The target is a glutamine amidotransferase domain-containing protein from a Latescibacteria bacterium, and the binder is a 72-residue minibinder.

Target sequence: MEKFVAFVCIETQEKMEANGTYYFQVKHLLERTSGLPCLLLDWRWVRPGLLENLNVQAAVLSGTGTDFLDIAPAERWEDFRSFVQKTEIPLLGICGGHQLLAALLGPKPLSEALQIPPMRKLRPGEPDLEPSYHPGFFKEKGVFWVEIVRDDPIFRGFEKGLYVAESHYCEAKELPEELELLASTPDCRVQAFRHRTRPIYGCQFHPESTELRYGDHYPDGRKFLENFFYVVGVRK

Starting design, the first parent sequence: MVEKLLAAAKPYLTDEQFKVFEEKINEVYEKYKDQTPELFKETLRRYVRQYNWDNPEPDPRARDAGIDAIDQ

Computed backbone of the complex, before any changes:
Amino acid sequence: MEKFVAFVCIETQEKMEANGTYYFQVKHLLERTSGLPCLLLDWRWVRPGLLENLNVQAAVLSGTGTDFLDIAPAERWEDFRSFVQKTEIPLLGICGGHQLLAALLGPKPLSEALQIPPMRKLRPGEPDLEPSYHPGFFKEKGVFWVEIVRDDPIFRGFEKGLYVAESHYCEAKELPEELELLASTPDCRVQAFRHRTRPIYGCQFHPESTELRYGDHYPDGRKFLENFFYVVGVRK
Amino acid sequence: MVEKLLAAAKPYLTDEQFKVFEEKINEVYEKYKDQTPELFKETLRRYVRQYNWDNPEPDPRARDAGIDAIDQ
């Protein structure tokens, strides 16, 4: 049976279509880093059994430029939550996907869990880099040093941190008990996590955009993706 | 501060790229020039990082050199 990885796109259909080049570029990047063909899937179709029936070996959840409850009402996420809670397929959530995994693995009802808070308030005199969205709150954009605070096989070949691209205005403030903190920055405590017993990872930074935007100038994004696929037994 | 940042970044940029970068940095200067030197340095750093995301085609070493110059 043919083996696949999946890129699960978390976004409105209009924005997926408007940004189609990005999704195809990530699909190709995931094929290079995993060594397997990659399926593009709309999150709306993902429910228990789908990825297993497609013989998906690992799935990567995209980020989003849209608040989850503006993508779909809370009840529409119930099948996706069941998938996240039940699947044995390895998962990596990127940015919005990282926030989504932390929310869906926690105990809160969907309508509360899917309301991801903005980052910290701006300090007096600090500029608001995007005042049209969550005015008065910190925004993180550009390449940052992300500090590893807990060793894990996903960080093979890194010493104390990695240089990766950030583009986010919200963050997971808390991790449910079953998730362990792996990496931090001064302005965003939860930069990466893993599940204590399941092959599930999240990263607030964008390893895919680090590679796609900067290539060999900032190689840590590609290496992080290769490490994920290696750790979960997809890449040899 | 601005002059040092621009001079340090220039070798890594084409003439066209430098014009765009200089225009952005001068805009930041005009908007925030009344900040304390310490806060203005941080404001410049944040805008240079944002510029690097918005403009990935330039050599990212321009960002690093510019930030290093204002840190000295």

Both the complexes and the binding outcomes described here come from computer modelling of target and binder together; none of them has been measured in an experiment.

## Step 1: Gln50Phe and Pro60Lys

This step combines two mutations in the binder, Gln50Phe in helix 3 and Pro60Lys in helix 4. Predicted affinity is lower than that of the starting design, which remains the parent sequence. In the parent, Gln50 only grazes the target's Leu129 and Lys141, while Pro60 rests against the target's His217 and Tyr218. With both mutations in place, the model no longer settles on a reliable placement for the binder, so no new contacts can be assigned. Both incoming side chains are larger than the ones they replace, and crowding is a possible cause, but the step cannot say which mutation matters more.

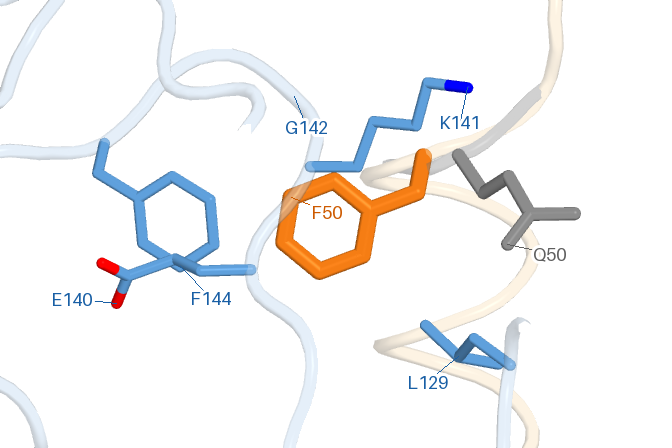
Close-up of Gln50Phe laid onto the parent's pose, with the old side chain in gray, the new one in orange and target residues, including Leu129, Lys141 and Phe144, in blue. In every panel, a dashed line is a polar contact in that particular model; the text goes by what most predictions agree on, which may be fewer bonds.

## Step 2: Gln50Ala

Here position 50 changes alone, from glutamine to alanine. The predicted effect is positive, and the Ala50 design becomes the parent sequence. The marginal touch of Gln50 on the target's Leu129 and Lys141 gives way to a more definite contact between Ala50 and Lys141. Elsewhere, the binder's Pro60 gives up its contact with the target's Tyr218 but keeps the one with His217. A small side chain probably lets the helix sit comfortably beside Lys141, where a longer one has to find room.

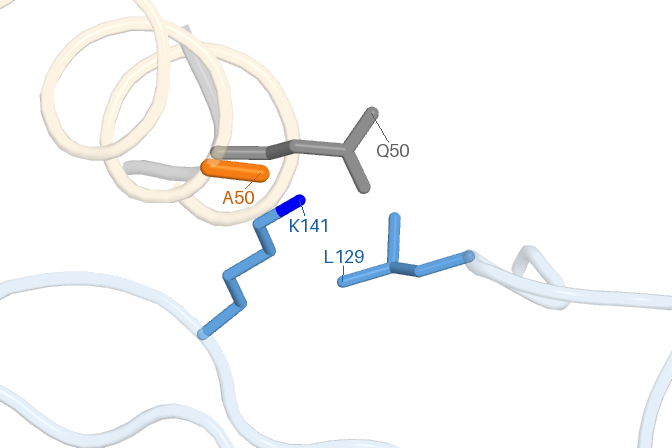
Close-up of Gln50Ala, with the target's Leu129 and Lys141.

## Step 3: Arg46Tyr

The single mutation Arg46Tyr falls near the middle of the binder's helix 3. Predicted affinity is much lower, and the parent sequence is retained. In the parent, the side chain of Arg46 hydrogen-bonds to the backbone of the target's Pro127 and Lys139 and also lies against Phe138. The tyrosine variant yields no dependable pose, so the fate of these contacts is unknown. A bulky, rigid ring is likely a poor stand-in for a long, flexible polar chain at this spot.

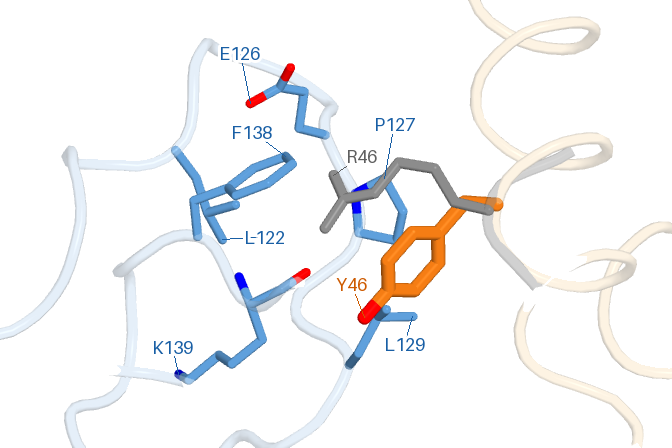
Close-up of Arg46Tyr laid onto the parent's pose, with target residues including Glu126, Pro127, Phe138 and Lys139.

## Step 4: Tyr47Arg and Arg61Tyr

Two mutations are made together: Tyr47Arg in helix 3 and Arg61Tyr in helix 4. The predicted effect is strongly negative, so the parent sequence does not change. Tyr47 normally covers the target's Pro127 and Leu129, two nonpolar residues, and Arg61 lies against His217. Neither replacement can be placed with confidence. Putting a charged side chain where an aromatic one meets proline and leucine is a plausible source of trouble, though the swap at position 61 may contribute as much.

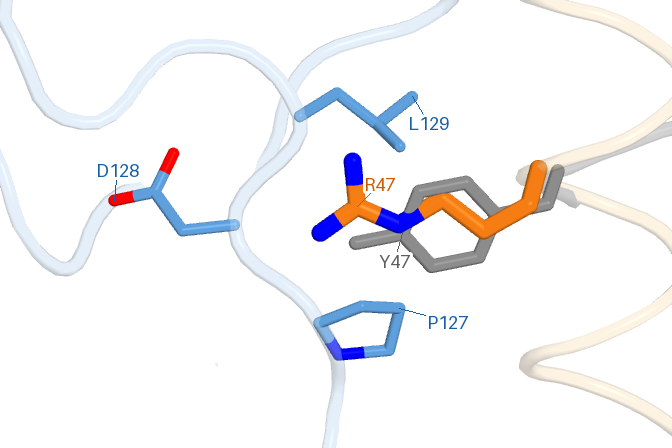
Close-up of Tyr47Arg, with the target's Pro127, Asp128 and Leu129.

## Step 5: Tyr32Phe and Arg61Lys

Both mutations in this step are conservative: Tyr32Phe in helix 2 removes a hydroxyl group, and Arg61Lys in helix 4 preserves a positive charge. Predicted affinity is nevertheless lower, and the parent sequence stands. The modelled contacts do not explain why. Phe32 still meets the target's Pro127, as Tyr32 does, and Lys61 still meets His217, as Arg61 does. The model even adds a hydrogen bond from the binder's Asp59 to His217 and restores the contact between Pro60 and Tyr218. Which of the two mutations is responsible remains open.

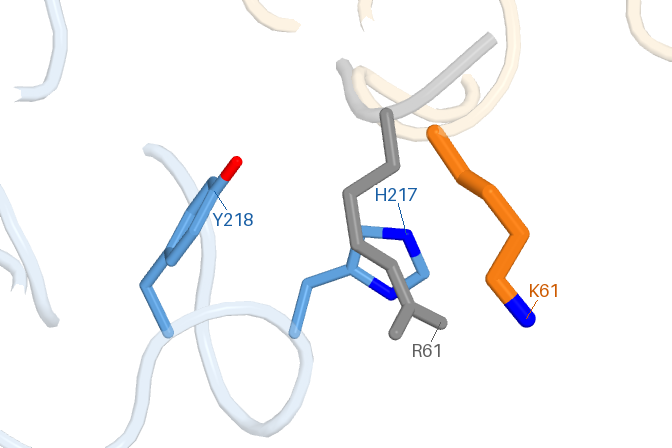
Close-up of Arg61Lys, with the target's His217 and Tyr218.

## Step 6: Tyr32Arg, Gln35Ile, Pro60Asp and Asp64Glu

Four mutations are introduced at once: Tyr32Arg in helix 2, Gln35Ile in the loop that follows, and Pro60Asp and Asp64Glu in helix 4. Predicted affinity falls a long way, and the parent sequence is kept. Before the change, Tyr32 contacts the target's Pro127, the side chain of Gln35 hydrogen-bonds to the backbone of Gly125, Pro60 touches His217, and Asp64 hydrogen-bonds to Tyr218. Afterwards there is no trustworthy pose from which to read any of these positions. Isoleucine cannot replace the hydrogen bond made by the glutamine side chain, which may be part of the cost, but four simultaneous changes cannot be untangled.

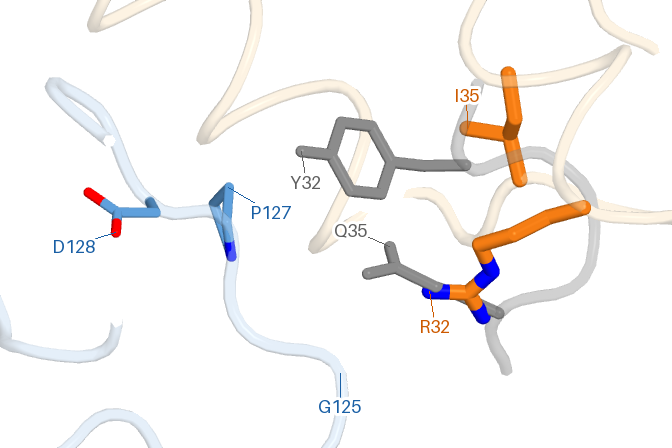
Close-up of Tyr32Arg and Gln35Ile laid onto the parent's pose, with the target's Gly125, Pro127 and Asp128.

## Step 7: Trp53Lys

One residue changes, Trp53Lys, towards the end of helix 3. The predicted effect is negative and large, leaving the parent sequence in place. Trp53 is a broad anchor: its side chain spreads over the target's Lys141, Ala165, Ser167, Ser209 and Arg213, and its backbone hydrogen-bonds to Arg213. The lysine variant gives no confident arrangement. Lysine lacks the aromatic surface and would bring a positive charge towards Lys141 and Arg213, which are positively charged themselves, so repulsion is a reasonable inference.

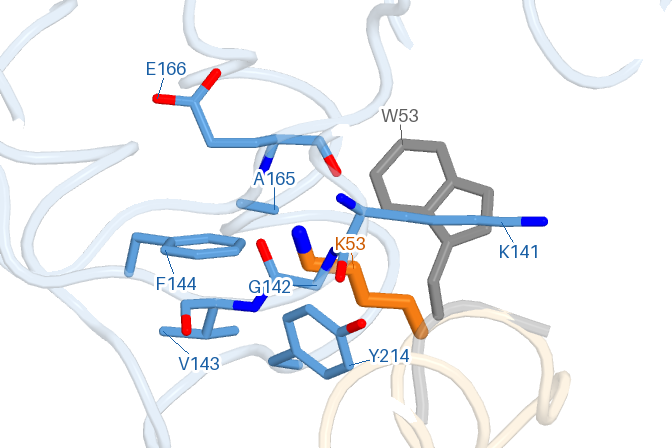
Close-up of Trp53Lys laid onto the parent's pose, with target residues including Lys141, Ala165 and Tyr214.

## Step 8: Tyr47Asn and Trp53Tyr

This step pairs Tyr47Asn with Trp53Tyr, both in helix 3. Predicted affinity is far below that of the parent sequence, which carries on unchanged. The first mutation affects the contact with the target's Pro127 and Leu129; the second affects the anchor over Lys141, Ala165, Ser167, Ser209 and Arg213. No reliable pose emerges. Tyrosine at 53 remains aromatic, whereas asparagine at 47 is small and polar and offers little to nonpolar neighbours. That makes position 47 a plausible weak point, but the pair does not prove it.

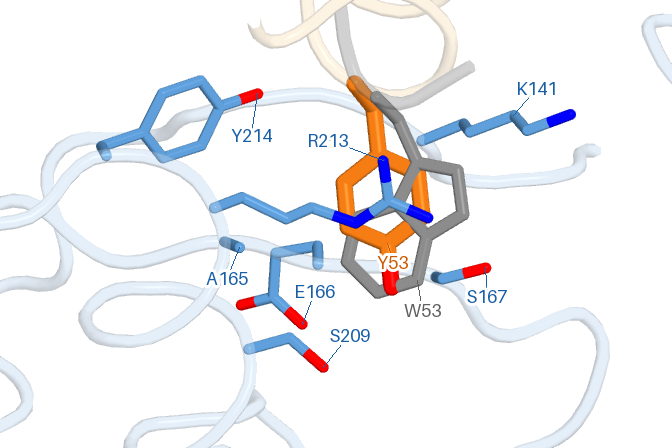
Close-up of Trp53Tyr, with target residues including Lys141, Ala165, Ser167 and Arg213.

## Step 9: Ala50Lys, Trp53Gln, Asp54Glu and Pro56Asp

Four neighbouring positions change together: Ala50Lys, Trp53Gln and Asp54Glu in helix 3, and Pro56Asp in the loop after it. The predicted effect is again strongly negative, and the parent sequence persists. In the parent, Ala50 touches the target's Lys141, Trp53 forms its wide anchor, Asp54 makes a salt bridge with Lys141, and Pro56 lies against Arg213. None of the replacements has a dependable position. Lys50 would place like charge near Lys141, one likely penalty among several that cannot be separated.

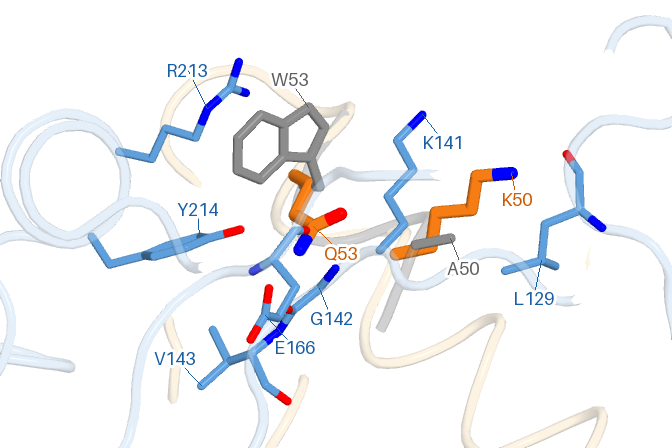
Close-up of Trp53Gln and Ala50Lys laid onto the parent's pose, with target residues including Lys141, Glu166, Arg213 and Tyr214.

## Step 10: Thr36Glu, Trp53Phe, Gly66Ala and Asp71Asn

The mutations are Thr36Glu in a loop, Trp53Phe in helix 3, and Gly66Ala and Asp71Asn in helix 4. Predicted affinity is higher, and this design becomes the parent sequence. Only position 53 touches the target. Phe53 keeps the contacts with the target's Lys141, Ala165, Ser167 and Arg213, as well as the backbone hydrogen bond to Arg213, and gives up only Ser209. Nearby, the binder's Asn52 gains a hydrogen bond and closer contact with the target's Tyr214, and Asp54 gains contact with Lys141. Phenylalanine apparently supplies enough aromatic surface for this site, although the other three mutations may share in the gain.

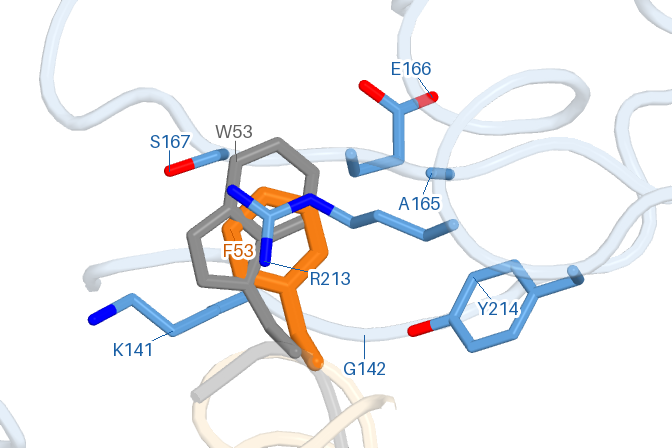
Close-up of Trp53Phe, with target residues including Lys141, Ala165, Ser167, Arg213 and Tyr214.

## Step 11: Ala50Gln

A single mutation, Ala50Gln, returns position 50 to the residue of the starting design, now in a changed background. Predicted affinity is much lower, and the parent sequence holds. Ala50 sits against the target's Lys141; with Gln50 the model finds no reliable pose. The starting design does accommodate glutamine here, so the residue is not impossible in itself, but the present background seems to have little room for the longer side chain.

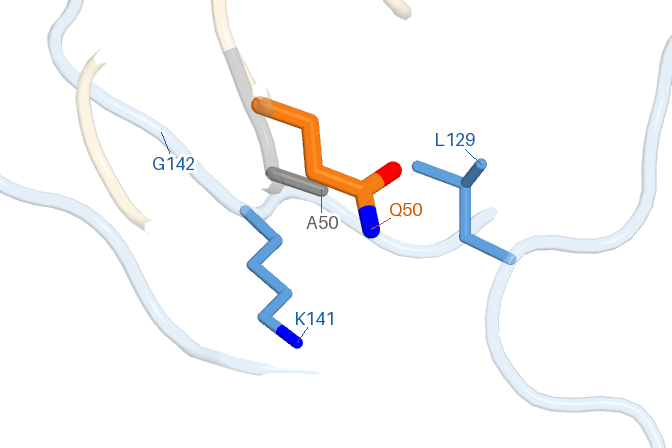
Close-up of Ala50Gln, with the target's Leu129, Lys141 and Gly142.

## Step 12: Glu42Asp

Glu42Asp shortens an acidic side chain in helix 3 by one carbon. The predicted effect is positive, and Asp42 enters the parent sequence. The contacts do not account for this. Glu42 has no steady contact with the target, whereas Asp42 comes near the target's Glu126, a like charge that would be expected to hurt if anything. The binder's Arg46 also loses its contact with the target's Leu129. The improvement is best taken as an unexplained prediction.

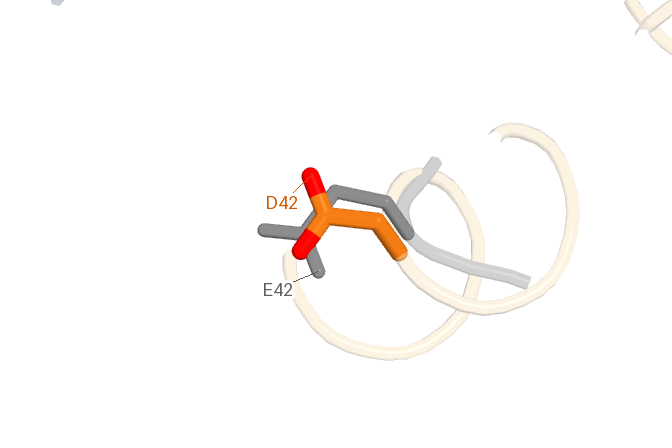
Close-up of Glu42Asp, with no target residue close enough to be drawn.

## Step 13: Pro58Asn and Arg63Asn

Two asparagines are introduced, Pro58Asn in the loop before helix 4 and Arg63Asn within that helix. Predicted affinity is higher, and the double mutant becomes the parent sequence. Position 58 has no steady contact with the target before or after. At 63, the arginine side chain hydrogen-bonds to the backbone of the target's Val143, while Asn63 instead hydrogen-bonds to Tyr218. The binder's Pro60 also gains contact with Tyr214, and Asp64 with Tyr218, at the price of one hydrogen bond between Asn52 and Tyr214. A shorter polar side chain may suit the Tyr218 side better, but the contribution of Pro58Asn is not isolated.

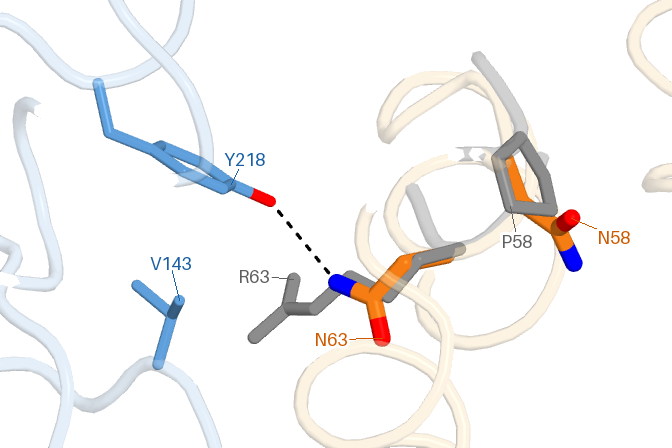
Close-up of Arg63Asn and Pro58Asn, with the target's Val143 and Tyr218.

## Step 14: Tyr32Gly and Asp42Arg

This step joins Tyr32Gly in helix 2 to Asp42Arg in helix 3. Predicted affinity is lower, and the parent sequence stays as it is. Gly32 has no side chain with which to reach the target's Pro127, so the contact made by Tyr32 disappears. Arg42 removes the like charge near the target's Glu126 but forms no steady contact of its own. The backbone hydrogen bond from the binder's Phe53 to Tyr214 is lost as well. The missing aromatic group at 32 is a likely factor, not a demonstrated one.

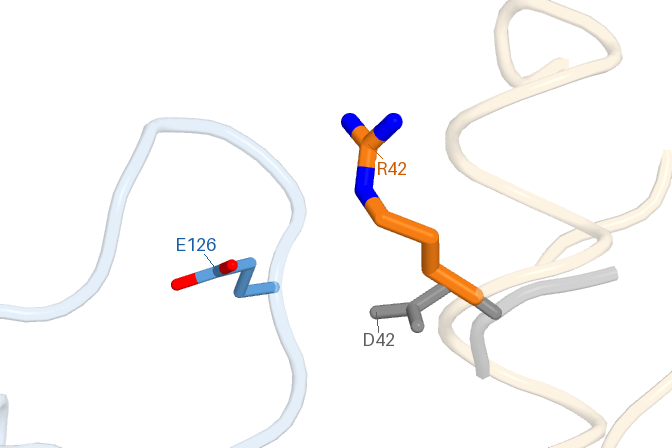
Close-up of Asp42Arg, with the target's Glu126.

## Step 15: Glu36Ser and Arg46Gln

The mutations are Glu36Ser, in a loop, and Arg46Gln, in helix 3. Predicted affinity is essentially unchanged, and the parent sequence is not replaced. Position 36 makes no steady contact in either form. Arg46 lies against the target's Phe138; Gln46 keeps that contact, adds one with Leu129 and hydrogen-bonds to Glu126. Meanwhile the binder's Asp54 loses its contact with Lys141, though not its salt bridge. Glutamine is also long, flexible and polar, which probably explains why it is tolerated here.

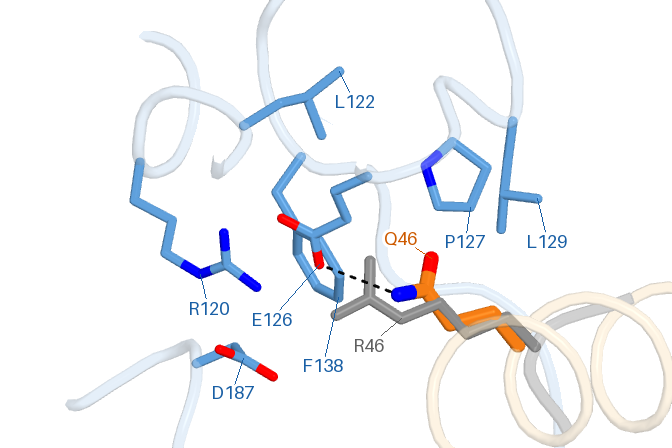
Close-up of Arg46Gln, with target residues including Glu126, Leu129 and Phe138.

## Step 16: Gln35Phe, Tyr47Thr, Arg49Lys and Ala50Glu

Gln35Phe in a loop is combined with Tyr47Thr, Arg49Lys and Ala50Glu in helix 3. Predicted affinity is much lower, and the parent sequence is again retained. This time the modelled contacts can be read. Phe35 touches the target's Gly125 but lacks the hydrogen bond of Gln35; Thr47 loses Pro127 and Leu129; Lys49 stays against Phe144, as Arg49 does. Glu50 forms a salt bridge with Lys141, and the binder's Asp42 forms one with Arg123. Phe53 gains Gly142 but loses its backbone hydrogen bond to Tyr214, while Asn52 and Asp54 lose contact with Tyr214 and Lys141 respectively. The new salt bridges evidently do not compensate, perhaps because threonine is too small to replace the tyrosine surface.

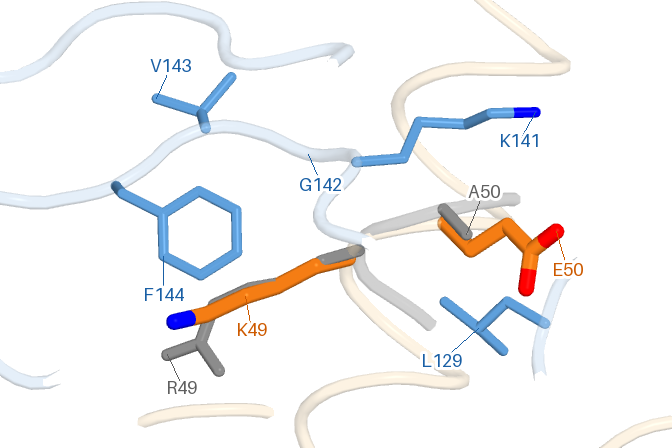
Close-up of Arg49Lys and Ala50Glu, with target residues including Lys141, Val143 and Phe144.

## The final design

The best design overall is the parent sequence established in step 13. Its predicted affinity is far higher than that of the starting design, and its modelled interface is confident. It differs from the start by Thr36Glu, Glu42Asp, Gln50Ala, Trp53Phe, Pro58Asn, Arg63Asn, Gly66Ala and Asp71Asn.

Final design: MVEKLLAAAKPYLTDEQFKVFEEKINEVYEKYKDQEPELFKDTLRRYVRAYNFDNPENDPRANDAAIDAINQ

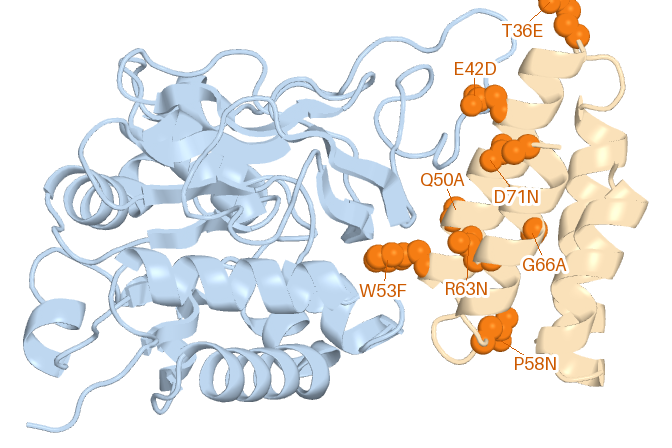
The whole final complex, with the target in pale blue, the binder in pale orange and the side chains that differ from the start shown as orange spheres.

## What this target wants from a binder

The predictions favor a binder whose helix 3 carries most of the interface. Position 53 calls for an aromatic side chain over the target's Lys141, Ala165, Ser167 and Arg213. Phenylalanine serves in the best design, while lysine fails on its own; tyrosine and glutamine fail only in company, so their verdicts are less certain. Position 50, beside Lys141, favors small alanine. Glutamine is worse in both backgrounds where the two are compared, and phenylalanine, lysine and glutamate appear only in unsuccessful combinations.

Position 47 seems to need tyrosine against Pro127 and Leu129, since arginine, asparagine and threonine all accompany large predicted losses, though never alone. Position 46 suits a long, flexible polar chain, arginine or glutamine, and not tyrosine. Around these, the predictions support keeping Tyr32 near Pro127, Gln35 for its hydrogen bond to Gly125, and Asp54 for its salt bridge with Lys141.

In helix 4, Pro60, Arg61, Asn63 and Asp64 meet the patch formed by Tyr214, His217 and Tyr218, but every test there is a combination, so the preferences are tentative. Asp42 is favored over glutamate for reasons the contacts do not reveal. The clearest things to avoid are lysine at 53, tyrosine at 46 and a longer side chain in place of Ala50. An added salt bridge should not be expected to make up for lost contacts elsewhere.